Designing a nanobody against a DUF2922 protein

The target is a DUF2922 domain-containing protein from Holzapfeliella floricola.

Target sequence: MTNETLTLQLEFKDAEKKTRQLNLEHTKQDLSAELVQQAMNQIVTSHLIDKKGVDAYQSPQAARYIRRTVSDVFAAAKN

Starting nanobody, numbered sequentially along its chain: QVQLVESGGGSVQAGGSLRLSCAASGQTSSILIMGWFRQAPGKEREGVAALWVFLGATYYADSVKGRFTVSLDNAKNTVYLQMNSLKPEDTALYYCAAALRPGDNQLRPSSYAYWGQGTQVTVSA

In silico complex, binder last:
Amino acid sequence: MTNETLTLQLEFKDAEKKTRQLNLEHTKQDLSAELVQQAMNQIVTSHLIDKKGVDAYQSPQAARYIRRTVSDVFAAAKN
Amino acid sequence: QVQLVESGGGSVQAGGSLRLSCAASGQTSSILIMGWFRQAPGKEREGVAALWVFLGATYYADSVKGRFTVSLDNAKNTVYLQMNSLKPEDTALYYCAAALRPGDNQLRPSSYAYWGQGTQVTVSA
């Protein structure tokens, strides 16, 4: 019911070849690879520099939907 | 390089609805995020809603969640803000804004490079 979330994870390598992830909620479902890559390329060309002077989103690596579902085995109701 | 023009403001009684429009022109293919902001007299400009153009991710201020909906018409390069269940506290000058790169907070004015001139919304008790 309200225990399910869907996140679009955009994965990049930064200028130091370390993995950076940008996680977005409430995106369109079933986005095409082409549209997602277009958005990631715009993020790359923005040349966002982090506080350490590193180009944070230099190279697109992957994009994926992450579905998380929580099912309680127990939840306290009284007391 | 990008021009933003808001429309749809006006006066309405509390509980009413308005729909704001923001038409973008110029180098619109560079726009990554569109946002709506508002400023009441004597207050700082605050973020209301934001939408990622290609990806459709939406963000809302807590004060407007469930009442306001941001949407996009890609064919017209126009973003909308549907405002329902309006309250006198929603009275403000409403601005459209565009960002060309991701920021850490989509509702923060400093994340946005281009701004419209604003459209007035007045909600009477």
């Amino acid at each position: 019911m309200t225990n399910e979330t869907l996140t679009l994870q955009l994965e990049f390598k930064d200028a130091e070849k370390k993995t950076r992830q940008l996680n977005l909620e409430h995106t369109k479902q079933d986005l095409s690879a082409e549209l997602v890559q277009q958005a990631m390329n715009q993020i790359v060309t923005s040349h966002l520099i982090d506080k350490k002077g590193v180009d944070a989103y230099q190279s697109p690596q992957a994009a994926r939907y992450i579905r998380r579902t929580v099912s309680d085995v127990f939840a306290a109701a009284k007391n | 390089q990008v021009q933003l023009v808001e429309s749809g403001g006006g006066s309405v009684q509390a509980g009413g609805s308005l729909r704001l429009s923001c038409a973008a022109s110029g180098q619109t293919s560079s726009i990554l995020i569109m946002g709506w902001f508002r400023q009441a007299p004597g207050k700082e400009r605050e973020g209301v809603a934001a939408l990622w153009v290609f990806l459709g991710a939406t963000y809302y201020a807590d004060s407007v969640k469930g009442r306001f909906t941001v949407s996009l018409d890609n064919a017209k390069n126009t973003v909308y803000l549907q405002m329902n269940s309006l309250k006198p506290e929603d009275t403000a000058l409403y601005y459209c804004a565009a960002a060309l790169r991701p920021g850490d907070n989509q509702l923060r004015p400093s994340s946005y490079a281009y701004w419209g001139q604003g459209t007035q919304v007045t909600v009477s008790a």

All structures and changes in binding described here are predictions, and none has been measured.

What does W52F, in the nanobody's CDR2 loop, do to the starting design? Predicted binding is reduced. Trp52 rests against the target's Leu22, Leu24 and Ile43, whereas Phe52 reaches only Leu24. The smaller ring probably covers less of this hydrophobic surface, although the binder's Pro102 picks up target Leu22. The starting sequence remains the working design, the one on which the next replacement is made.

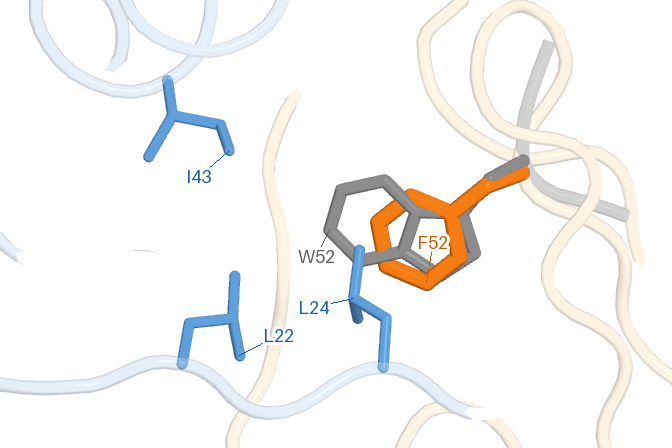
W52F beside target Leu22, Leu24 and Ile43, with the old side chain in gray, the new one in orange and target residues in blue. Throughout, dashed lines are the polar contacts of just the one model drawn; only those that persist from model to model count as bonds in the text.

How does the design respond to P102I in CDR3? Predicted affinity increases. Pro102 lies against target Ile43 and Tyr57. Ile102 keeps Ile43, exchanges Tyr57 for Leu48, and forms a hydrogen bond from its backbone to target Ser46. Unlike proline, isoleucine has a backbone NH to donate, which may explain the gain. Elsewhere, binder Leu32 shifts from target Ile43 to Gln42, and binder Phe54 loses its close contact with target Ala39 and Gln42. P102I is carried forward.

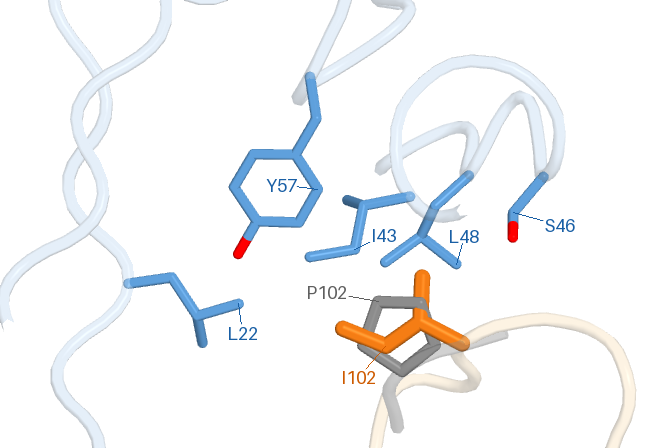
P102I with target Leu22, Ile43, Ser46, Leu48 and Tyr57.

What follows from L55V in CDR2? The nanobody is predicted to bind worse. Leu55 sits among the target's Leu8, Leu31, Val36 and Ala39, and its backbone hydrogen-bonds to that of target Lys28. Val55 retains the bond, but its side chain meets only Leu31, suggesting that valine is too small for this hydrophobic pocket. Binder Ser30 also loses a backbone hydrogen bond to target Gln42, and binder Arg101 comes away from target Ser46. Leu55 stays.

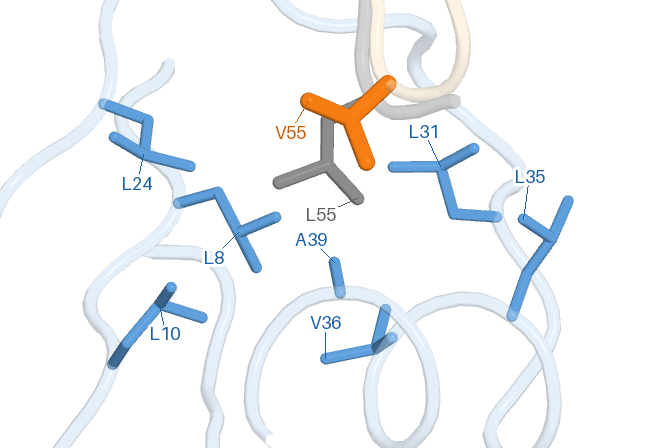
L55V among target residues including Leu8, Leu31, Val36 and Ala39.

What about F54I, at the neighbouring CDR2 position? The modelled interaction gets stronger. In the working design, Phe54 only grazes target Lys28, Leu31, Gln38 and Gln42. Ile54 settles against Leu35, Gln38 and Ala39 on a target helix. A compact, branched side chain seems to fit this helical face more closely than a broad, flat ring does. F54I joins P102I in the working design.

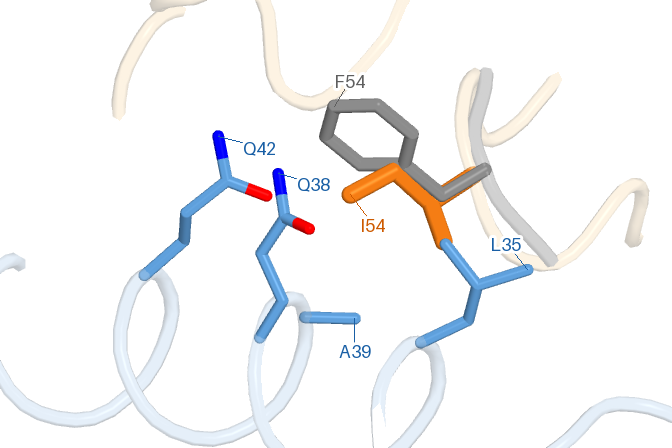
F54I next to target Leu35, Gln38, Ala39 and Gln42.

How does W52F fare in this working design? Predicted binding is essentially unchanged. As before, Trp52 contacts target Leu22, Leu24 and Ile43, and Phe52 keeps only Leu24. This time binder Leu32 takes up target Ile43, while binder Leu55 loses target Leu8. Leu32 may be compensating for the smaller ring, so the cost of a replacement can depend on its surroundings. With no gain, Trp52 is kept.

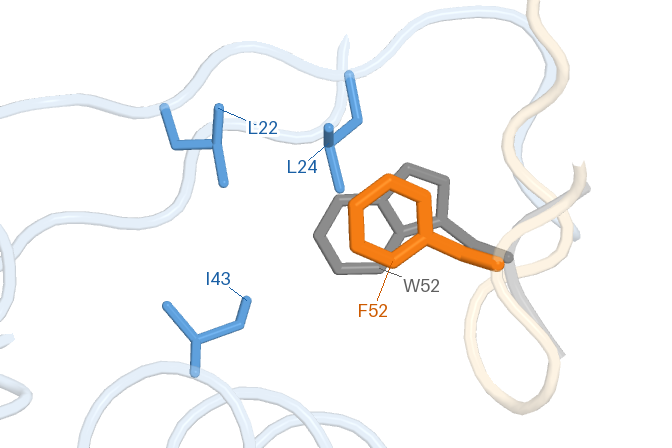
W52F with target Leu22, Leu24 and Ile43.

What is the effect of V53G in CDR2? Predicted affinity decreases sharply. Neither Val53 nor Gly53 does more than brush target Lys28, so their own contacts do not explain the result. Other binder residues shift: Trp52 loses target Leu22 while gaining a hydrogen bond to Gln42, Leu55 loses target Val36, and Ile102 loses target Leu48. Valine may support a loop shape that the more flexible glycine cannot hold. Val53 remains.

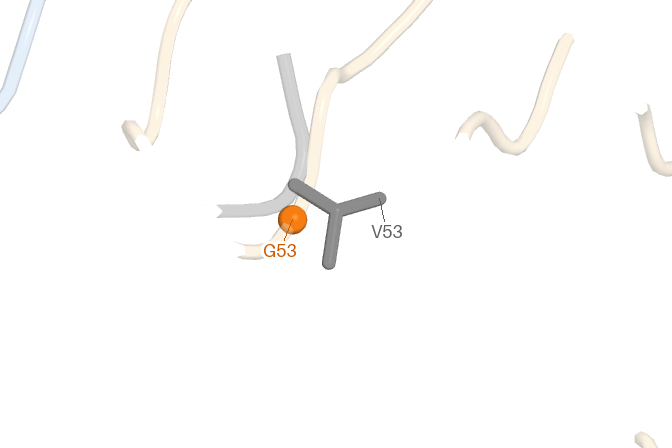
V53G, with no target residue near enough to be drawn.

What happens with A57Q, further along CDR2? Predicted binding is improved. Ala57 makes only faint contact with the target stretch from Leu24 to Thr27. Gln57 lies along Leu24, His26 and Thr27 and hydrogen-bonds to the backbone of the latter two. Its length and terminal amide appear well suited to this target loop. Meanwhile, binder Trp52 trades target Leu22 for Ala39 and a hydrogen bond to Gln42, and binder Ile102 trades target Leu48 for Gln42. A57Q enters the working design.

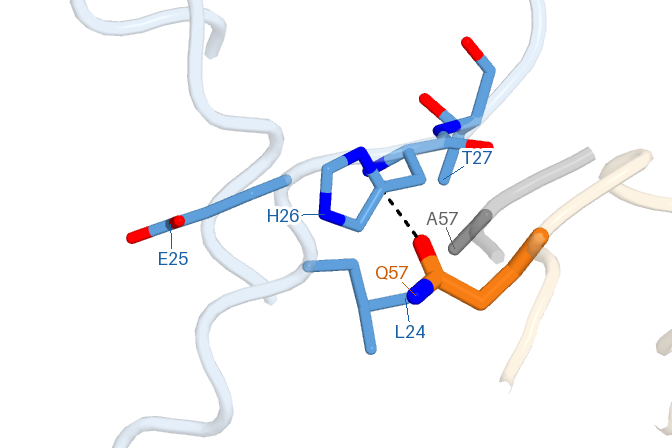
A57Q alongside target Leu24, Glu25, His26 and Thr27.

What does W52Y bring to CDR2? The modelled interaction gets weaker. Trp52 now touches target Leu24, Ala39 and Ile43 and hydrogen-bonds to Gln42, whereas Tyr52 holds no consistent contact with the target. Binder Ile102 also shifts its packing from target Gln42 to Ser46. Tyrosine is aromatic and can donate a hydrogen bond too, but its geometry apparently cannot stand in for tryptophan's fused rings. The replacement is dropped.

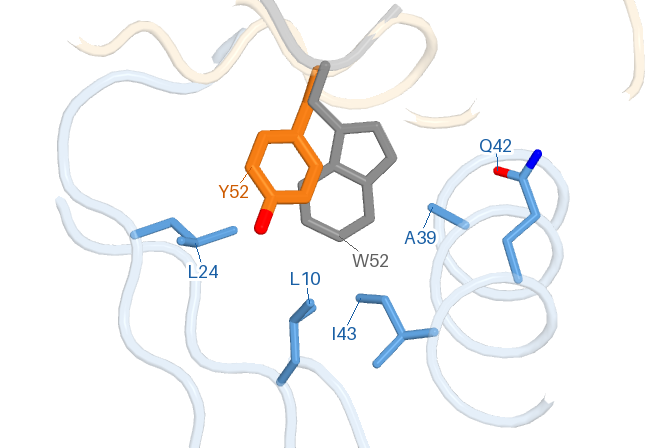
W52Y near target Leu10, Leu24, Ala39, Gln42 and Ile43.

How does L55F in CDR2 turn out? The design is predicted to bind much worse. Phe55 keeps leucine's backbone bond to target Lys28 and its contacts with Leu8, Val36 and Ala39, and it exchanges target Leu31 for Leu10 and Leu24. However, binder Trp52 loses target Ala39 and its bond to Gln42, and binder Gln57 stops packing against target Thr27. The bulky ring may displace its neighbours, at a cost that new contacts made by binder Trp52 and Ile102 do not repay. Leu55 is retained.

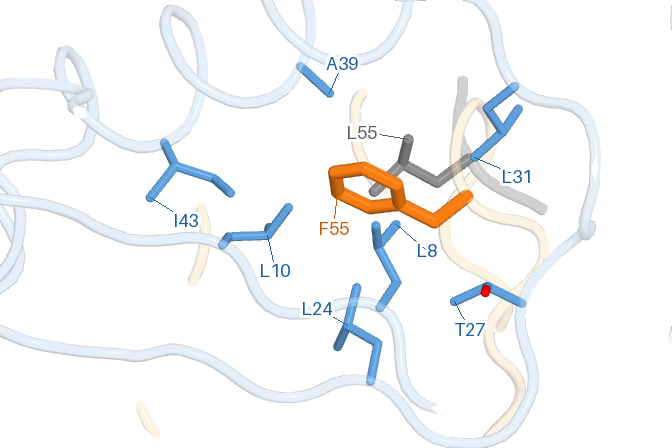
L55F among target residues including Leu8, Leu10, Leu24, Leu31 and Ala39.

What comes of Q57Y in CDR2? Predicted binding is far weaker. Tyr57 still leans on target Leu24 and Thr27, but it lacks glutamine's contact with His26 and its hydrogen bonds to the target backbone. Binder Leu55 also loses target Val36. This suggests that covering the loop with a large side chain is no substitute for pairing with its polar backbone groups. The working design keeps Gln57.

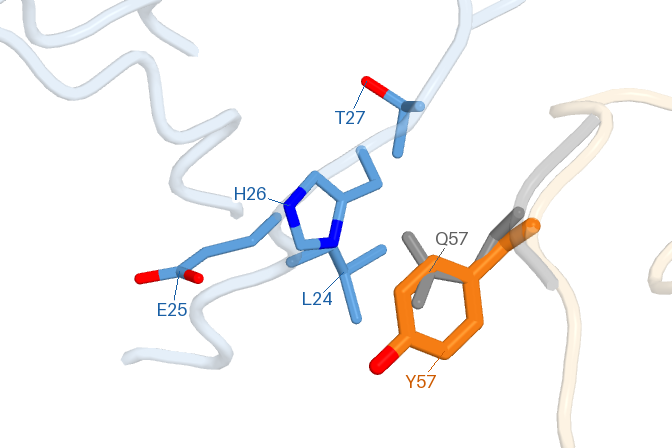
Q57Y beside target Leu24, Glu25, His26 and Thr27.

What does G56Q do in the same loop? Predicted affinity decreases. Gly56 only skims target His26, Thr27 and Lys28, while Gln56 makes firmer contact with Lys28, so the contacts alone do not account for the loss. Glycine can adopt backbone angles that strain other residues, and the loop may need that freedom between binder Leu55 and Gln57. Gly56 stays.

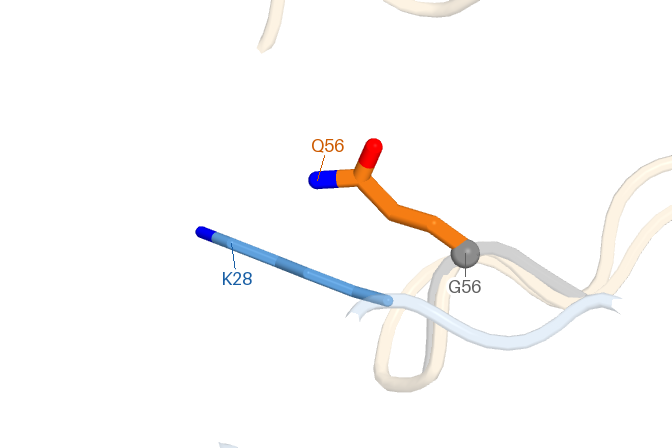
G56Q next to target Lys28.

How does G103L in CDR3 compare with the working design? Predicted binding is reduced. Gly103 makes only marginal contact with target Leu48, and Leu103 does no more, leaving no clear explanation in the contacts. The added side chain may restrict the loop without finding a hydrophobic surface to bury itself against. The replacement is set aside.

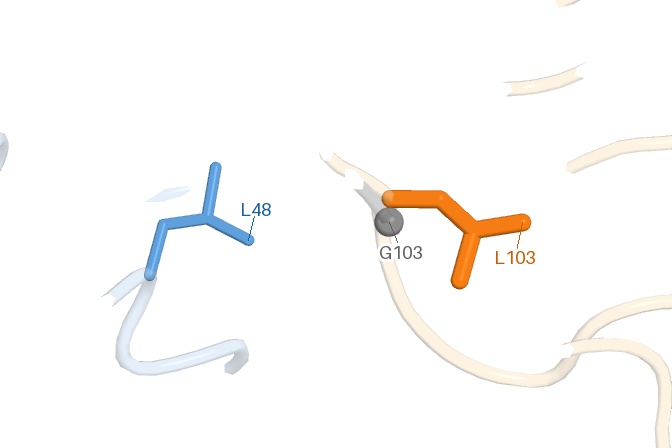
G103L near target Leu48.

What is the result of L55I in CDR2? Predicted affinity stays about level. Ile55 preserves the backbone bond to target Lys28 and the contacts with Leu31 and Ala39, but gives up Leu8 and Val36. Binder Ile54 moves from target Leu35 to Gln42. Taken with the valine and phenylalanine trials, this suggests that an aliphatic side chain of leucine's size matters more than keeping every contact. Leu55 remains in the working design.

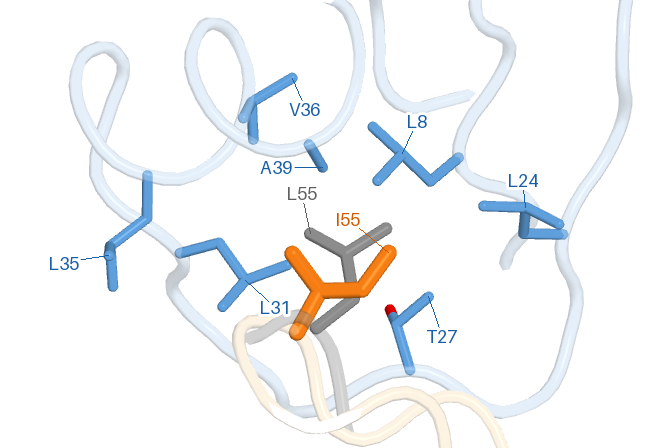
L55I among target residues including Leu8, Leu31, Leu35, Val36 and Ala39.

What happens when CDR1 carries L32S? The modelled interaction is about as strong as before. Leu32 rests against target Gln42, and Ser32 hydrogen-bonds to it instead, while binder Ile54 also gains contact with that residue. Glutamine offers both a carbon stem and a polar amide, so one kind of interaction may simply replace the other. Leu32 is kept.

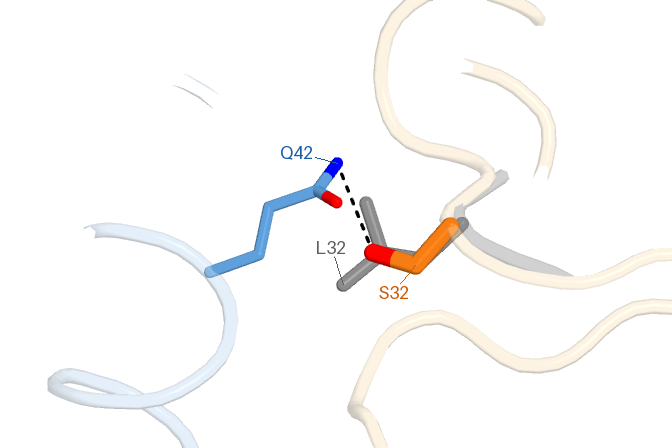
L32S beside target Gln42.

How does I102L in CDR3 fare? Predicted binding is weaker. Leu102 keeps the hydrogen bond from its backbone to target Ser46, but its side chain meets Leu48 in place of Gln42 and Ile43. Binder Ile54 and Leu55 also lose target Ala39 and Val36, respectively. Proline reaches target Ile43 without the hydrogen bond, and leucine makes the bond without reaching Ile43, so isoleucine's advantage may lie in doing both. Ile102 stays.

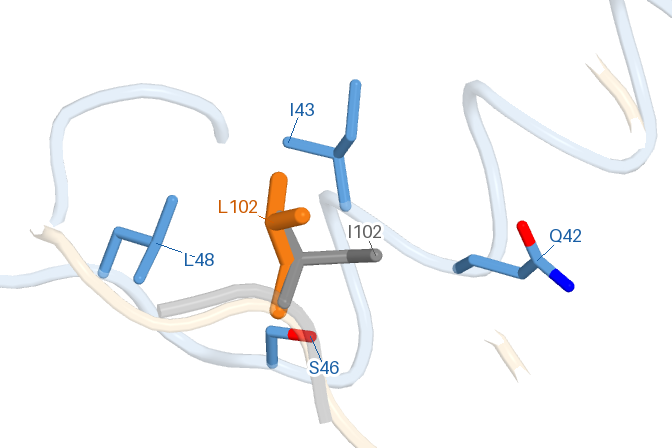
I102L with target Gln42, Ile43, Ser46 and Leu48.

What follows from Q57T in CDR2? The modelled interaction gets much weaker. Thr57 has only glancing contact with target Leu24 through Thr27, and glutamine's close fit and hydrogen bonds to the backbone are gone. Binder Leu55 again loses target Val36. Threonine is polar, but it is probably too short to span the gap to the target loop. Gln57 is retained.

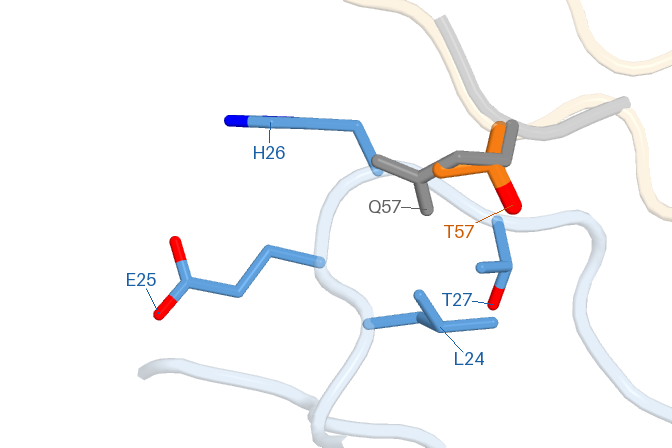
Q57T alongside target Leu24, Glu25, His26 and Thr27.

What is the effect of D104N in CDR3? Predicted binding is more or less unchanged. Asp104 lightly brushes target Leu48, and Asn104 is similarly loose against Leu48 and Ile49. The negative charge seems to matter little at this edge of the interface. The working design keeps Asp104.

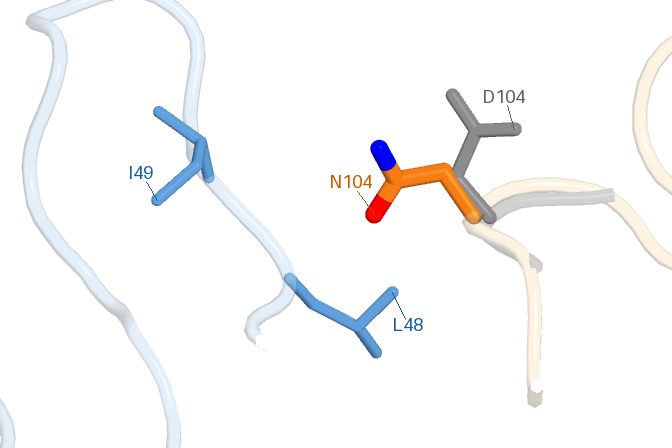
D104N near target Leu48 and Ile49.

The best design overall carries F54I, A57Q and P102I. It is predicted to bind far better than the starting nanobody, and its interface is modelled with confidence.

Final sequence: QVQLVESGGGSVQAGGSLRLSCAASGQTSSILIMGWFRQAPGKEREGVAALWVILGQTYYADSVKGRFTVSLDNAKNTVYLQMNSLKPEDTALYYCAAALRIGDNQLRPSSYAYWGQGTQVTVSA

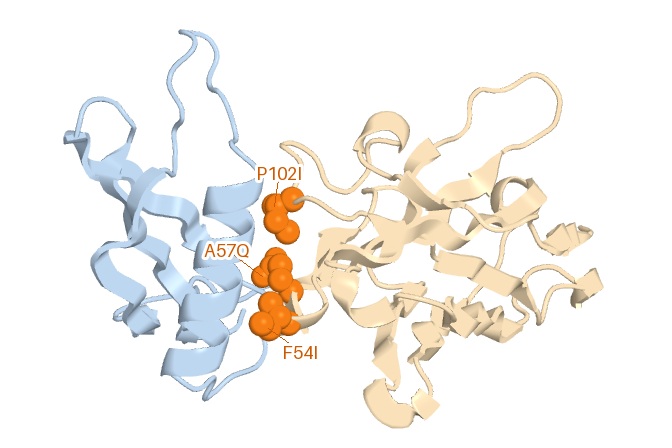
The final complex, with the target in pale blue, the binder in pale orange and the side chains changed by F54I, A57Q and P102I as orange spheres.

Against this target, the predictions favor an interface carried mainly by CDR2, combining closely fitted hydrophobic side chains with well-placed hydrogen bonds. Tryptophan at binder position 52 spans target Leu24, Ala39 and Ile43 and bonds to Gln42. Isoleucine at 54 fits the target helix at Leu35, Gln38 and Ala39. Leucine at 55, or about equally isoleucine, occupies the pocket by target Leu31 and Ala39 while its backbone pairs with Lys28. Glutamine at 57 has the reach and the amide to bond to the backbone of target His26 and Thr27.

In CDR3, the predictions favor isoleucine at 102, which lies against target Gln42 and Ile43 and bonds through its backbone to Ser46. Binder Arg101 bonds to the backbone of target Thr45, though no trial tests its importance. Binder positions 32 and 104 tolerate serine and asparagine, respectively. The predictions argue against smaller rings at 52, where phenylalanine is at best neutral, and against valine or phenylalanine at 55, tyrosine or short side chains at 57, and leucine at 102. They also favor keeping the binder's Val53, Gly56 and Gly103, which hardly meet the target but may shape the loops that do.